Q: The target is a PadR family transcriptional regulator from Actinoplanes.

Target sequence: MPVLALADVLLVLLGDRPGTAHEIQCRHADTFGPHERVDISRVTWTLGRQERLGLVRSRATPAQPRRRSWALTDAGARRQRMWLLRVPAEFTPDDVRIRVLLAVAATDRATFDMVVQVCLAQLELSRLRAAPAPASADLSPASARAELTDAALAAEVAWLRSLHTRRRARDRG

Starting minibinder sequence: NLKEKEEELAIASMNMIQLGKKVIQPEVTKRQITGLYDALMPVVKDDPELKRQAGEKYAEAMREVAIRSQ

Modelled complex:
């Protein structure tokens, strides 16, 4: 998991429900896969930092006093919604993947639909800006790079539309 | 809750208006703005004031498209 994203990722996972650092680590691994597992010490350190920033709060629980339960503050809830739903000025494939997987795992249907539309809009704009020369144009390193960039963007668009269709069908049940 | 719905409306409104200001192909941009508006509707449909505000922001975004399409 890229370092810059982890802090906001943990806020989104807490937006679904409160949890201990271990529970949040498990939600992270379930969302992104075991190969992206983050050490518990890194989760705990990040939550501590977010608490100092006023975005989360911890409390001891009576049943498990050594296991602190973490929850969002009002400021944390606003931050995670803005981060999840705002289109970055410049984005990478990881920006889309991270937001979409979080939306599948940790948000309601309305939020998922909004994340999908934001990401589709940004991907389609990027395709328009990257528009490759027609296939009959001379092959050059520049044209090959543009074609590869557009093909990758097209694959992400197709993936996201497929997830959107499946999410809608599943939520009807 | 109402506060959460107001925040979601504010974010969606900003996204729609930003799309209207970044027009490359007007018909594509109109479709994108409509998609965001449709995704917002379940959040606001049961609150007449929020629904009215969402409609105002949608219209504002569409005006941005129209200005930049001339």
């Amino acid at each position: 998991m890229p370092v810059l994203a982890l802090a906001d990722v943990l806020l989104v996972l807490l937006g679904d429900r409160p949890g201990t650092a271990h529970e949040i680590q498990c939600r992270h691994a379930d969302t992104f896969g075991p190969h992206e597992r983050v050490d518990i010490s890194r989760v705990t350190w990040t939550l501590g930092r977010q608490e100092r920033l006023g975005l989360v709060r911890s409390r001891a629980t009576p049943a498990q006093p050594r296991r602190r339960s973490w929850a969002l503050t009002d400021a944390g809830a606003r931050r995670q919604r803005m981060w999840l739903l705002r289109v970055p000025a410049e984005f990478t494939p990881d920006d889309v993947r991270i937001r979409v997987l979080l939306a599948v795992a940790a948000t309601d249907r309305a939020t998922f639909d909004m994340v999908v539309q934001v990401c589709l809009a940004q991907l389609e704009l990027s395709r328009l800006r990257a528009a490759p020369a027609p296939a009959s144009a001379d092959l050059s390193p520049a044209s090959a790079r543009a074609e590869l960039t557009d093909a990758a963007l097209a694959a992400e668009v197709a993936w996201l539309r497929s997830l959107h269709t499946r999410r809608r069908a599943r939520d009807r049940g | 809750n109402l506060k959460e719905k107001e925040e979601e409306l504010a974010i969606a409104s900003m996204n729609m208006i930003q799309l209207g200001k970044k027009v490359i192909q007007p018909e594509v941009t109109k479709r994108q703005i409509t998609g965001l508006y449709d995704a917002l509707m379940p959040v606001v449909k049961d609150d007449p004031e929020l629904k009215r505000q969402a409609g105002e922001k949608y219209a504002e975004a569409m005006r941005e498209v129209a200005i930049r399409s001339q």

A: All structures and outcomes here are computed predictions, assessed at the binding interface rather than measured.

Q: Is the variant with binder Lys3 to Arg and Gln25 to Ile a predicted improvement or a regression from the start?

A: A regression, so neither replacement stays. Lys3 has no steady target contact, while Gln25, in a loop, rests against target Leu128. The variant cannot be placed reliably on the target, and this pair alone does not show which replacement is responsible.

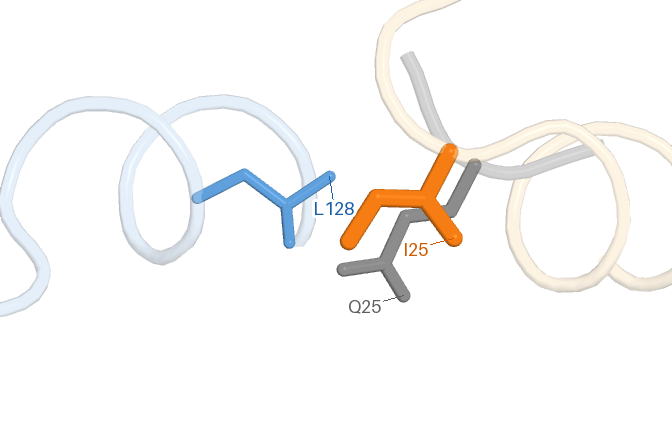
Binder Gln25 to Ile near target Leu128, with the old side chain gray, the new one orange and target residues blue. Here and below, any dashes link polar atoms that lie close in one sampled model; the discussion ignores those that don't recur across predictions.

Q: Is predicted binding stronger or weaker with binder Met14 to Glu?

A: Stronger, and this becomes the best design so far. Met14, in helix 1, lies against target Arg86, which Glu only grazes. Binder Gln32 also gains a hydrogen bond to the backbone of target Ala121. That bond may help, as may a negative charge near arginine, though no salt bridge appears.

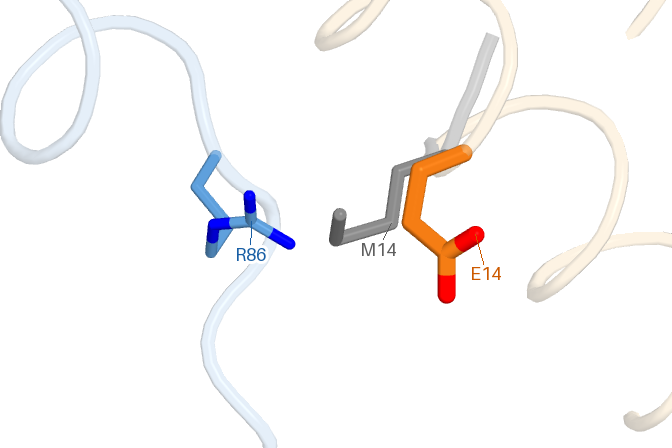
Binder Met14 to Glu beside target Arg86.

Q: Is modelled binding gained or reduced with binder Glu8 to Asp?

A: Gained, so Asp8 is carried forward. Glu8, in helix 1, touches target Arg81 and Met114, whereas the shorter Asp forms a salt bridge with Arg81. Binder Ile11 gains contact with that arginine, while binder Glu4 loses its contact and Glu7 its salt bridge there. The new arrangement seems to outweigh those losses.

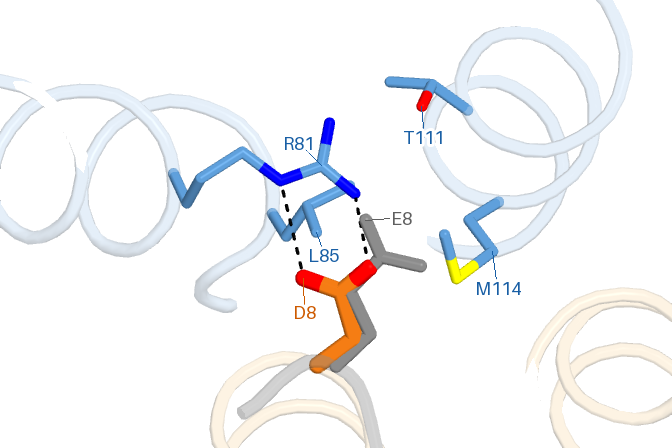
Binder Glu8 to Asp with target Arg81, Leu85, Thr111 and Met114.

Q: What is the expected effect of binder Gln32 to Phe?

A: It is expected to diminish binding greatly, so Gln stays. Gln32, in helix 2, sits against target Ala121 and hydrogen bonds to its backbone and to target Glu124. With Phe, no dependable binding arrangement emerges. The rigid ring may be too bulky for this partly polar site.

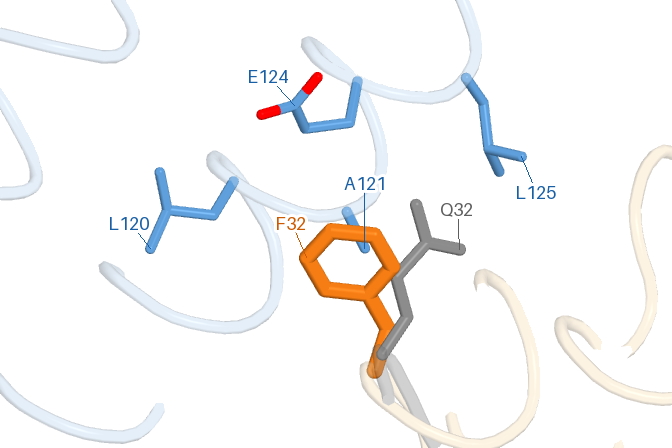
Binder Gln32 to Phe with target Leu120, Ala121, Glu124 and Leu125.

Q: Is binder Ile24 to Trp an improvement or a regression over the best design so far?

A: A large predicted regression, and it is dropped. Either side chain at this loop position meets target Leu128 and Arg129. With Trp, however, binder Val28 loses contact with target Leu128, and binder Val43 with target Met114, suggesting that the larger ring disturbs how the binder sits.

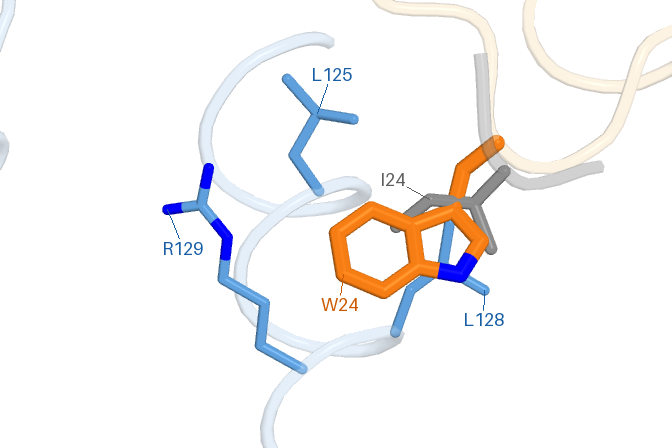
Binder Ile24 to Trp with target Leu125, Leu128 and Arg129.

Q: Stronger or weaker with binder Arg31 to Asn?

A: Much weaker in the prediction, so Arg stays. Neither residue makes steady target contact from this helix 2 position, but neighbouring Gln32 loses its hydrogen bond to target Glu124. The effect may be indirect, perhaps through removing positive charge near that glutamate.

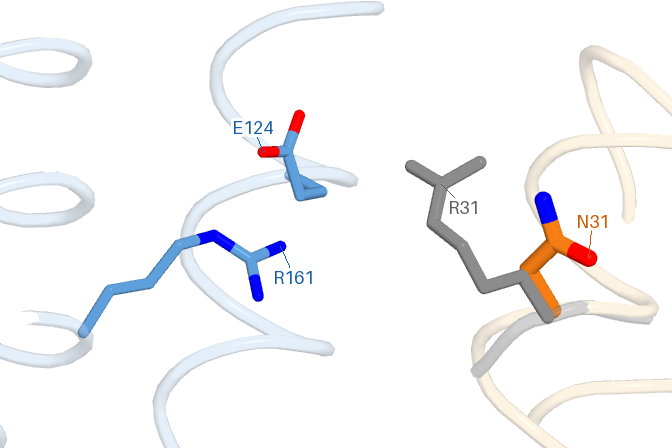
Binder Arg31 to Asn with target Glu124 and Arg161.

Q: Is binding gained or reduced with binder Leu40 to Thr?

A: Predicted binding is reduced, and Leu stays. Neither side chain holds a target contact, so the contacts do not explain this. Threonine favors helices less than leucine and might unsettle helix 2.

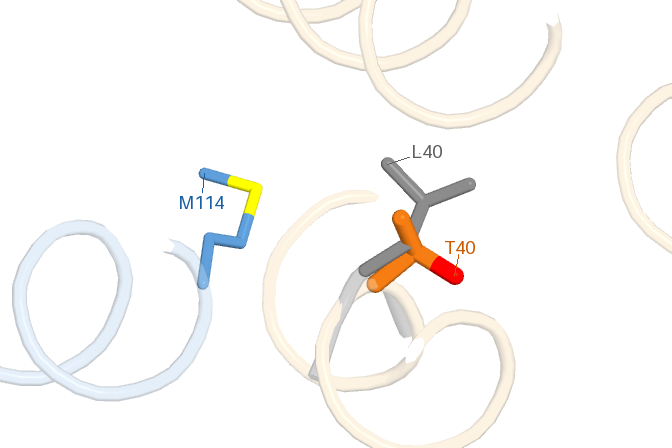
Binder Leu40 to Thr near target Met114.

Q: What should binder Leu36 to Ala do to binding?

A: It is expected to diminish it sharply, and is not kept. Leu36, in helix 2, nestles against target Gln117 and Val118. The Ala variant has no reliable placement, plausibly because a methyl group cannot cover the surface that leucine buries.

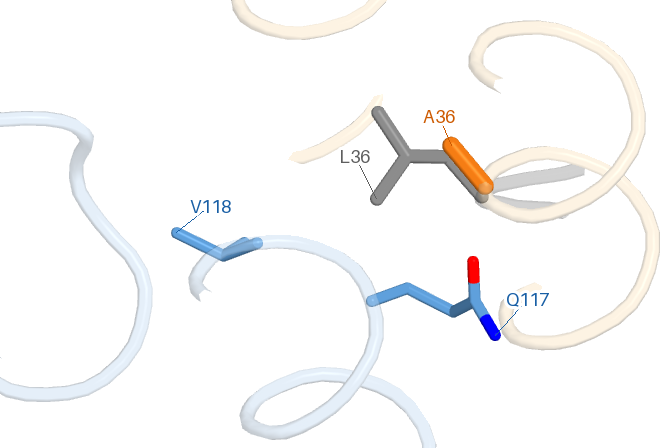
Binder Leu36 to Ala with target Gln117 and Val118.

Q: Is binder Lys3 to Arg alone an improvement or a regression?

A: Neither; it is predicted to perform on par, and Lys stays. Lys3, in helix 1, has no steady partner, while Arg brings its positive charge near target Arg78 at no evident cost. This points to Gln25 to Ile as the likelier problem in the earlier pair, although the surrounding design has since changed.

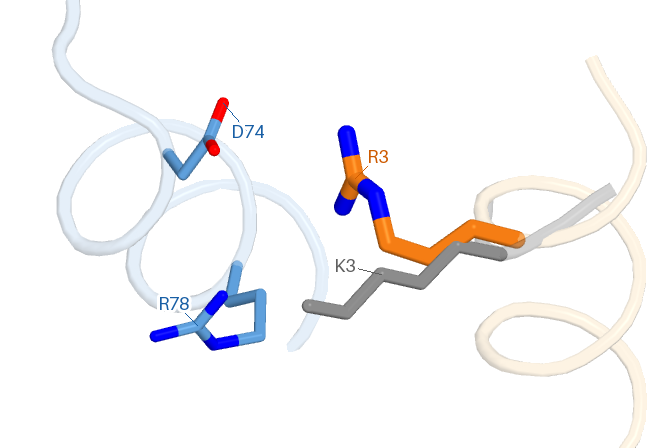
Binder Lys3 to Arg with target Asp74 and Arg78.

Q: Stronger or weaker with binder Leu19 to Val and Leu36 to Ser together?

A: Far weaker, as modelled, so both are dropped. Leu19, in helix 1, contacts target Ala121, and Leu36 contacts target Gln117 and Val118. With both shortened, the binder's position becomes uncertain. Lost hydrophobic packing is a likely cause, but the two effects cannot be separated.

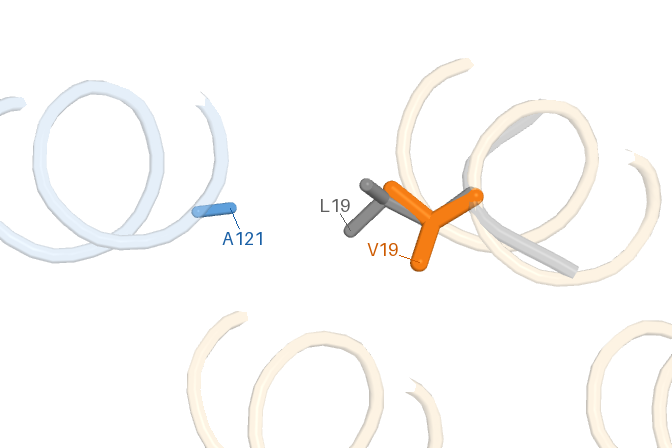
Binder Leu19 to Val near target Ala121, with the variant laid onto the earlier design's pose.

Q: Is binding gained or reduced with binder Leu36 to Thr?

A: Greatly reduced in the prediction, so Leu stays. Leucine's fit against target Gln117 and Val118 gives way to an uncertain complex. Ala, Ser and Thr are all smaller and less hydrophobic, suggesting that this site needs leucine's nonpolar reach.

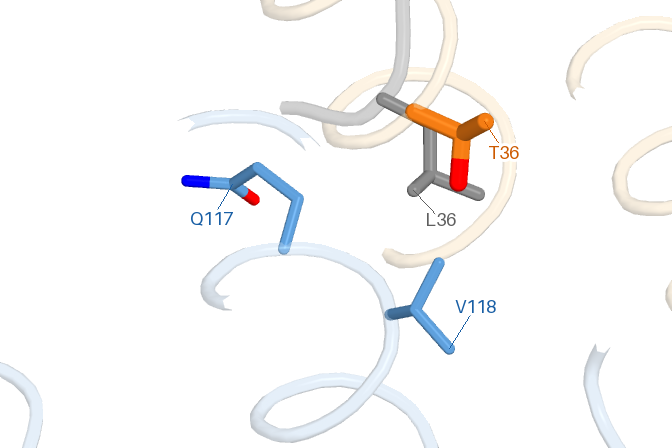
Binder Leu36 to Thr with target Gln117 and Val118.

Q: What is the expected effect of binder Gln32 to Arg?

A: It is expected to diminish binding, and is set aside. Arg forms a salt bridge with target Glu124, hydrogen bonds to target Gln117 and lies along target Leu120, Ala121 and Glu124. However, glutamine's bond to the Ala121 backbone disappears, and binder Val43 leaves target Met114. Accommodating the long side chain may cost more than its contacts return.

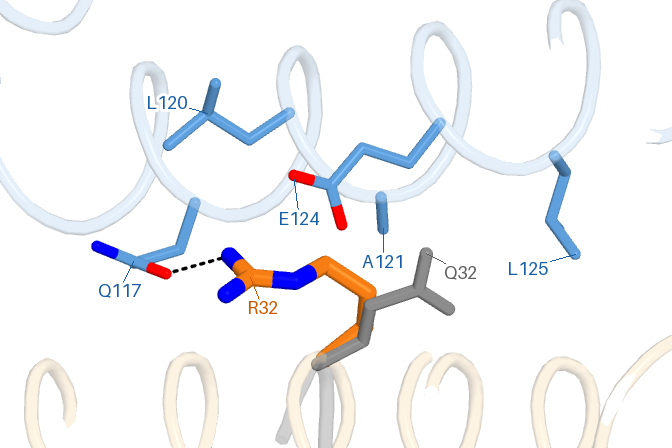
Binder Gln32 to Arg with target Gln117, Leu120, Ala121, Glu124 and Leu125.

Q: Is binder Val28 to Gly an improvement or a regression?

A: A large computed regression, so Val stays. Val28, in helix 2, leans on target Leu128, a contact glycine loses. Binder Gln32 also loses its hydrogen bonds to target Ala121 and Glu124, and binder Ile11 its contact with target Arg81. Missing packing and a more flexible backbone may loosen the wider interface.

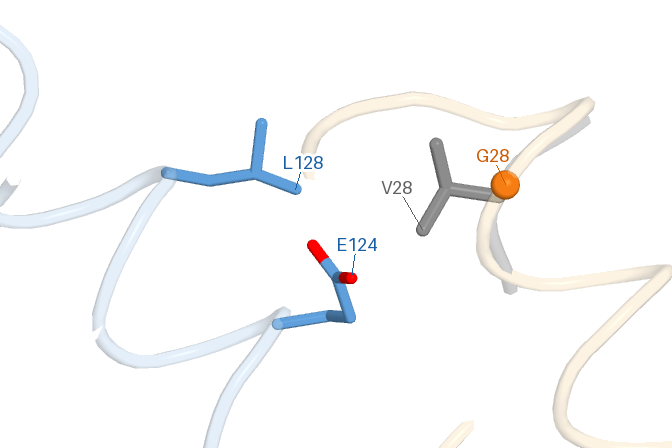
Binder Val28 to Gly with target Glu124 and Leu128.

Q: Stronger or weaker with binder Lys22 to Gln?

A: Predicted to be stronger, so Gln22 joins the best design so far. Lys22, in helix 1, only brushes target Leu125 and Arg129, and Gln adds a similarly faint touch on target Gln122. The contacts explain little, though removing positive charge near Arg129 may help.

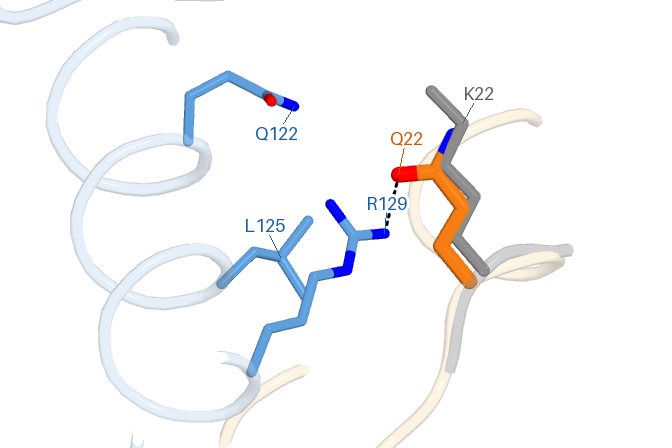
Binder Lys22 to Gln with target Gln122, Leu125 and Arg129.

Q: Is binding gained or reduced with binder Ala59 to Gln?

A: Neither; modelled binding is about unchanged, and Ala stays. Neither residue engages the target from this helix 3 position, which fits the outcome.

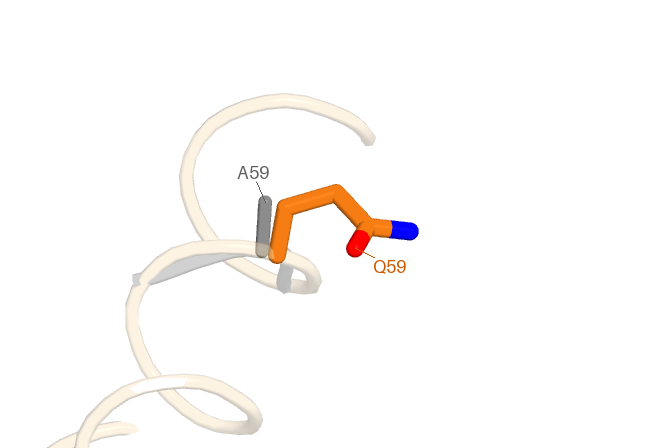
Binder Ala59 to Gln, with no target residue close enough to draw.

Q: What should binder Gln22 to Val do?

A: It is expected to diminish binding, so Gln stays. Val settles against target Leu125 but gives up the light contacts with target Gln122 and Arg129. Since Val is also uncharged, losing lysine's charge is probably not all that matters here; glutamine's polarity, length or helix preference may count too.

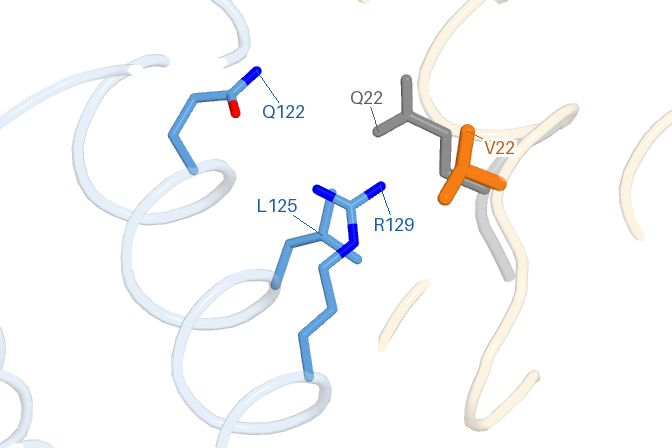
Binder Gln22 to Val with target Gln122, Leu125 and Arg129.

Q: Is binder Glu7 to Lys an improvement or a regression?

A: A large predicted regression, and Glu stays. Glu7, in helix 1, rests against target Arg78, whereas Lys finds no steady partner. Target Arg78 and Arg81 make this patch positive, so it probably repels lysine.

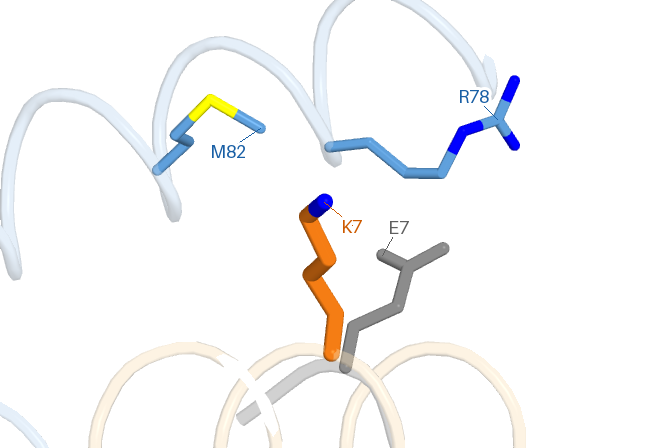
Binder Glu7 to Lys with target Arg78 and Met82.

Q: Stronger or weaker with binder Asp8 to Ile and Gln32 to Asp together?

A: Stronger in the prediction, and both are kept. Ile8 trades the salt bridge with target Arg81 for packing against target Arg81, Leu85 and Met114. Binder Glu7 regains its salt bridge to that arginine and Glu4 its contact, while binder Ile11 loses its own. Asp32 still touches target Ala121, but the hydrogen bond to target Glu124 gives way to a close approach of like charges. The hydrophobic gain at position 8 may offset that repulsion, but neither replacement is tested alone.

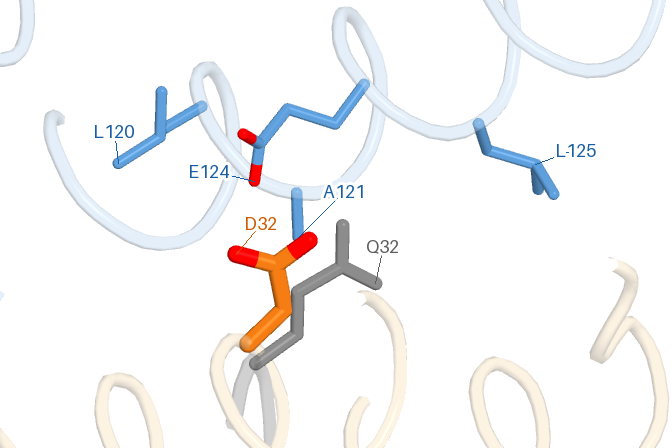
Binder Gln32 to Asp with target Leu120, Ala121, Glu124 and Leu125.

Q: Which design is best overall?

A: The one carrying Glu8 to Ile, Met14 to Glu, Lys22 to Gln and Gln32 to Asp. Its interface is confidently modelled, and its predicted binding is far better than the start's.

Final sequence: NLKEKEEILAIASENMIQLGKQVIQPEVTKRDITGLYDALMPVVKDDPELKRQAGEKYAEAMREVAIRSQ

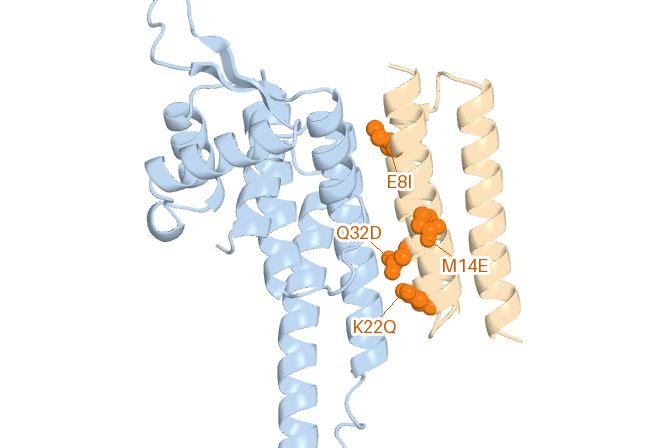
The final complex, with the target pale blue, the binder pale orange and side chains that differ from the start as orange spheres.

Q: What does this target want from a binder?

A: Along binder helix 1, the predictions favor acidic residues facing arginines: Glu7 by target Arg78 and Arg81, and Glu14 near target Arg86. In the best design, hydrophobic Ile8 and Ile11 cover the patch around target Leu85, binder Asn15 hydrogen bonds to that leucine's backbone, and binder Leu19 meets target Ala121. Neutral, polar Gln is preferred at binder position 22.

Further along, they favor binder Ile24, Val28 and probably Gln25 around target Leu128, and binder Leu36 against target Gln117 and Val118. Binder Arg31, which finally forms a salt bridge with target Glu124, is worth keeping. Position 32 appears to suit a modest polar side chain: Gln, or Asp when paired with Ile8.

In the binder, the predictions disfavor lysine at 7, bulky replacements at 24 or 32, and smaller side chains at 28, 31, 36 or 40.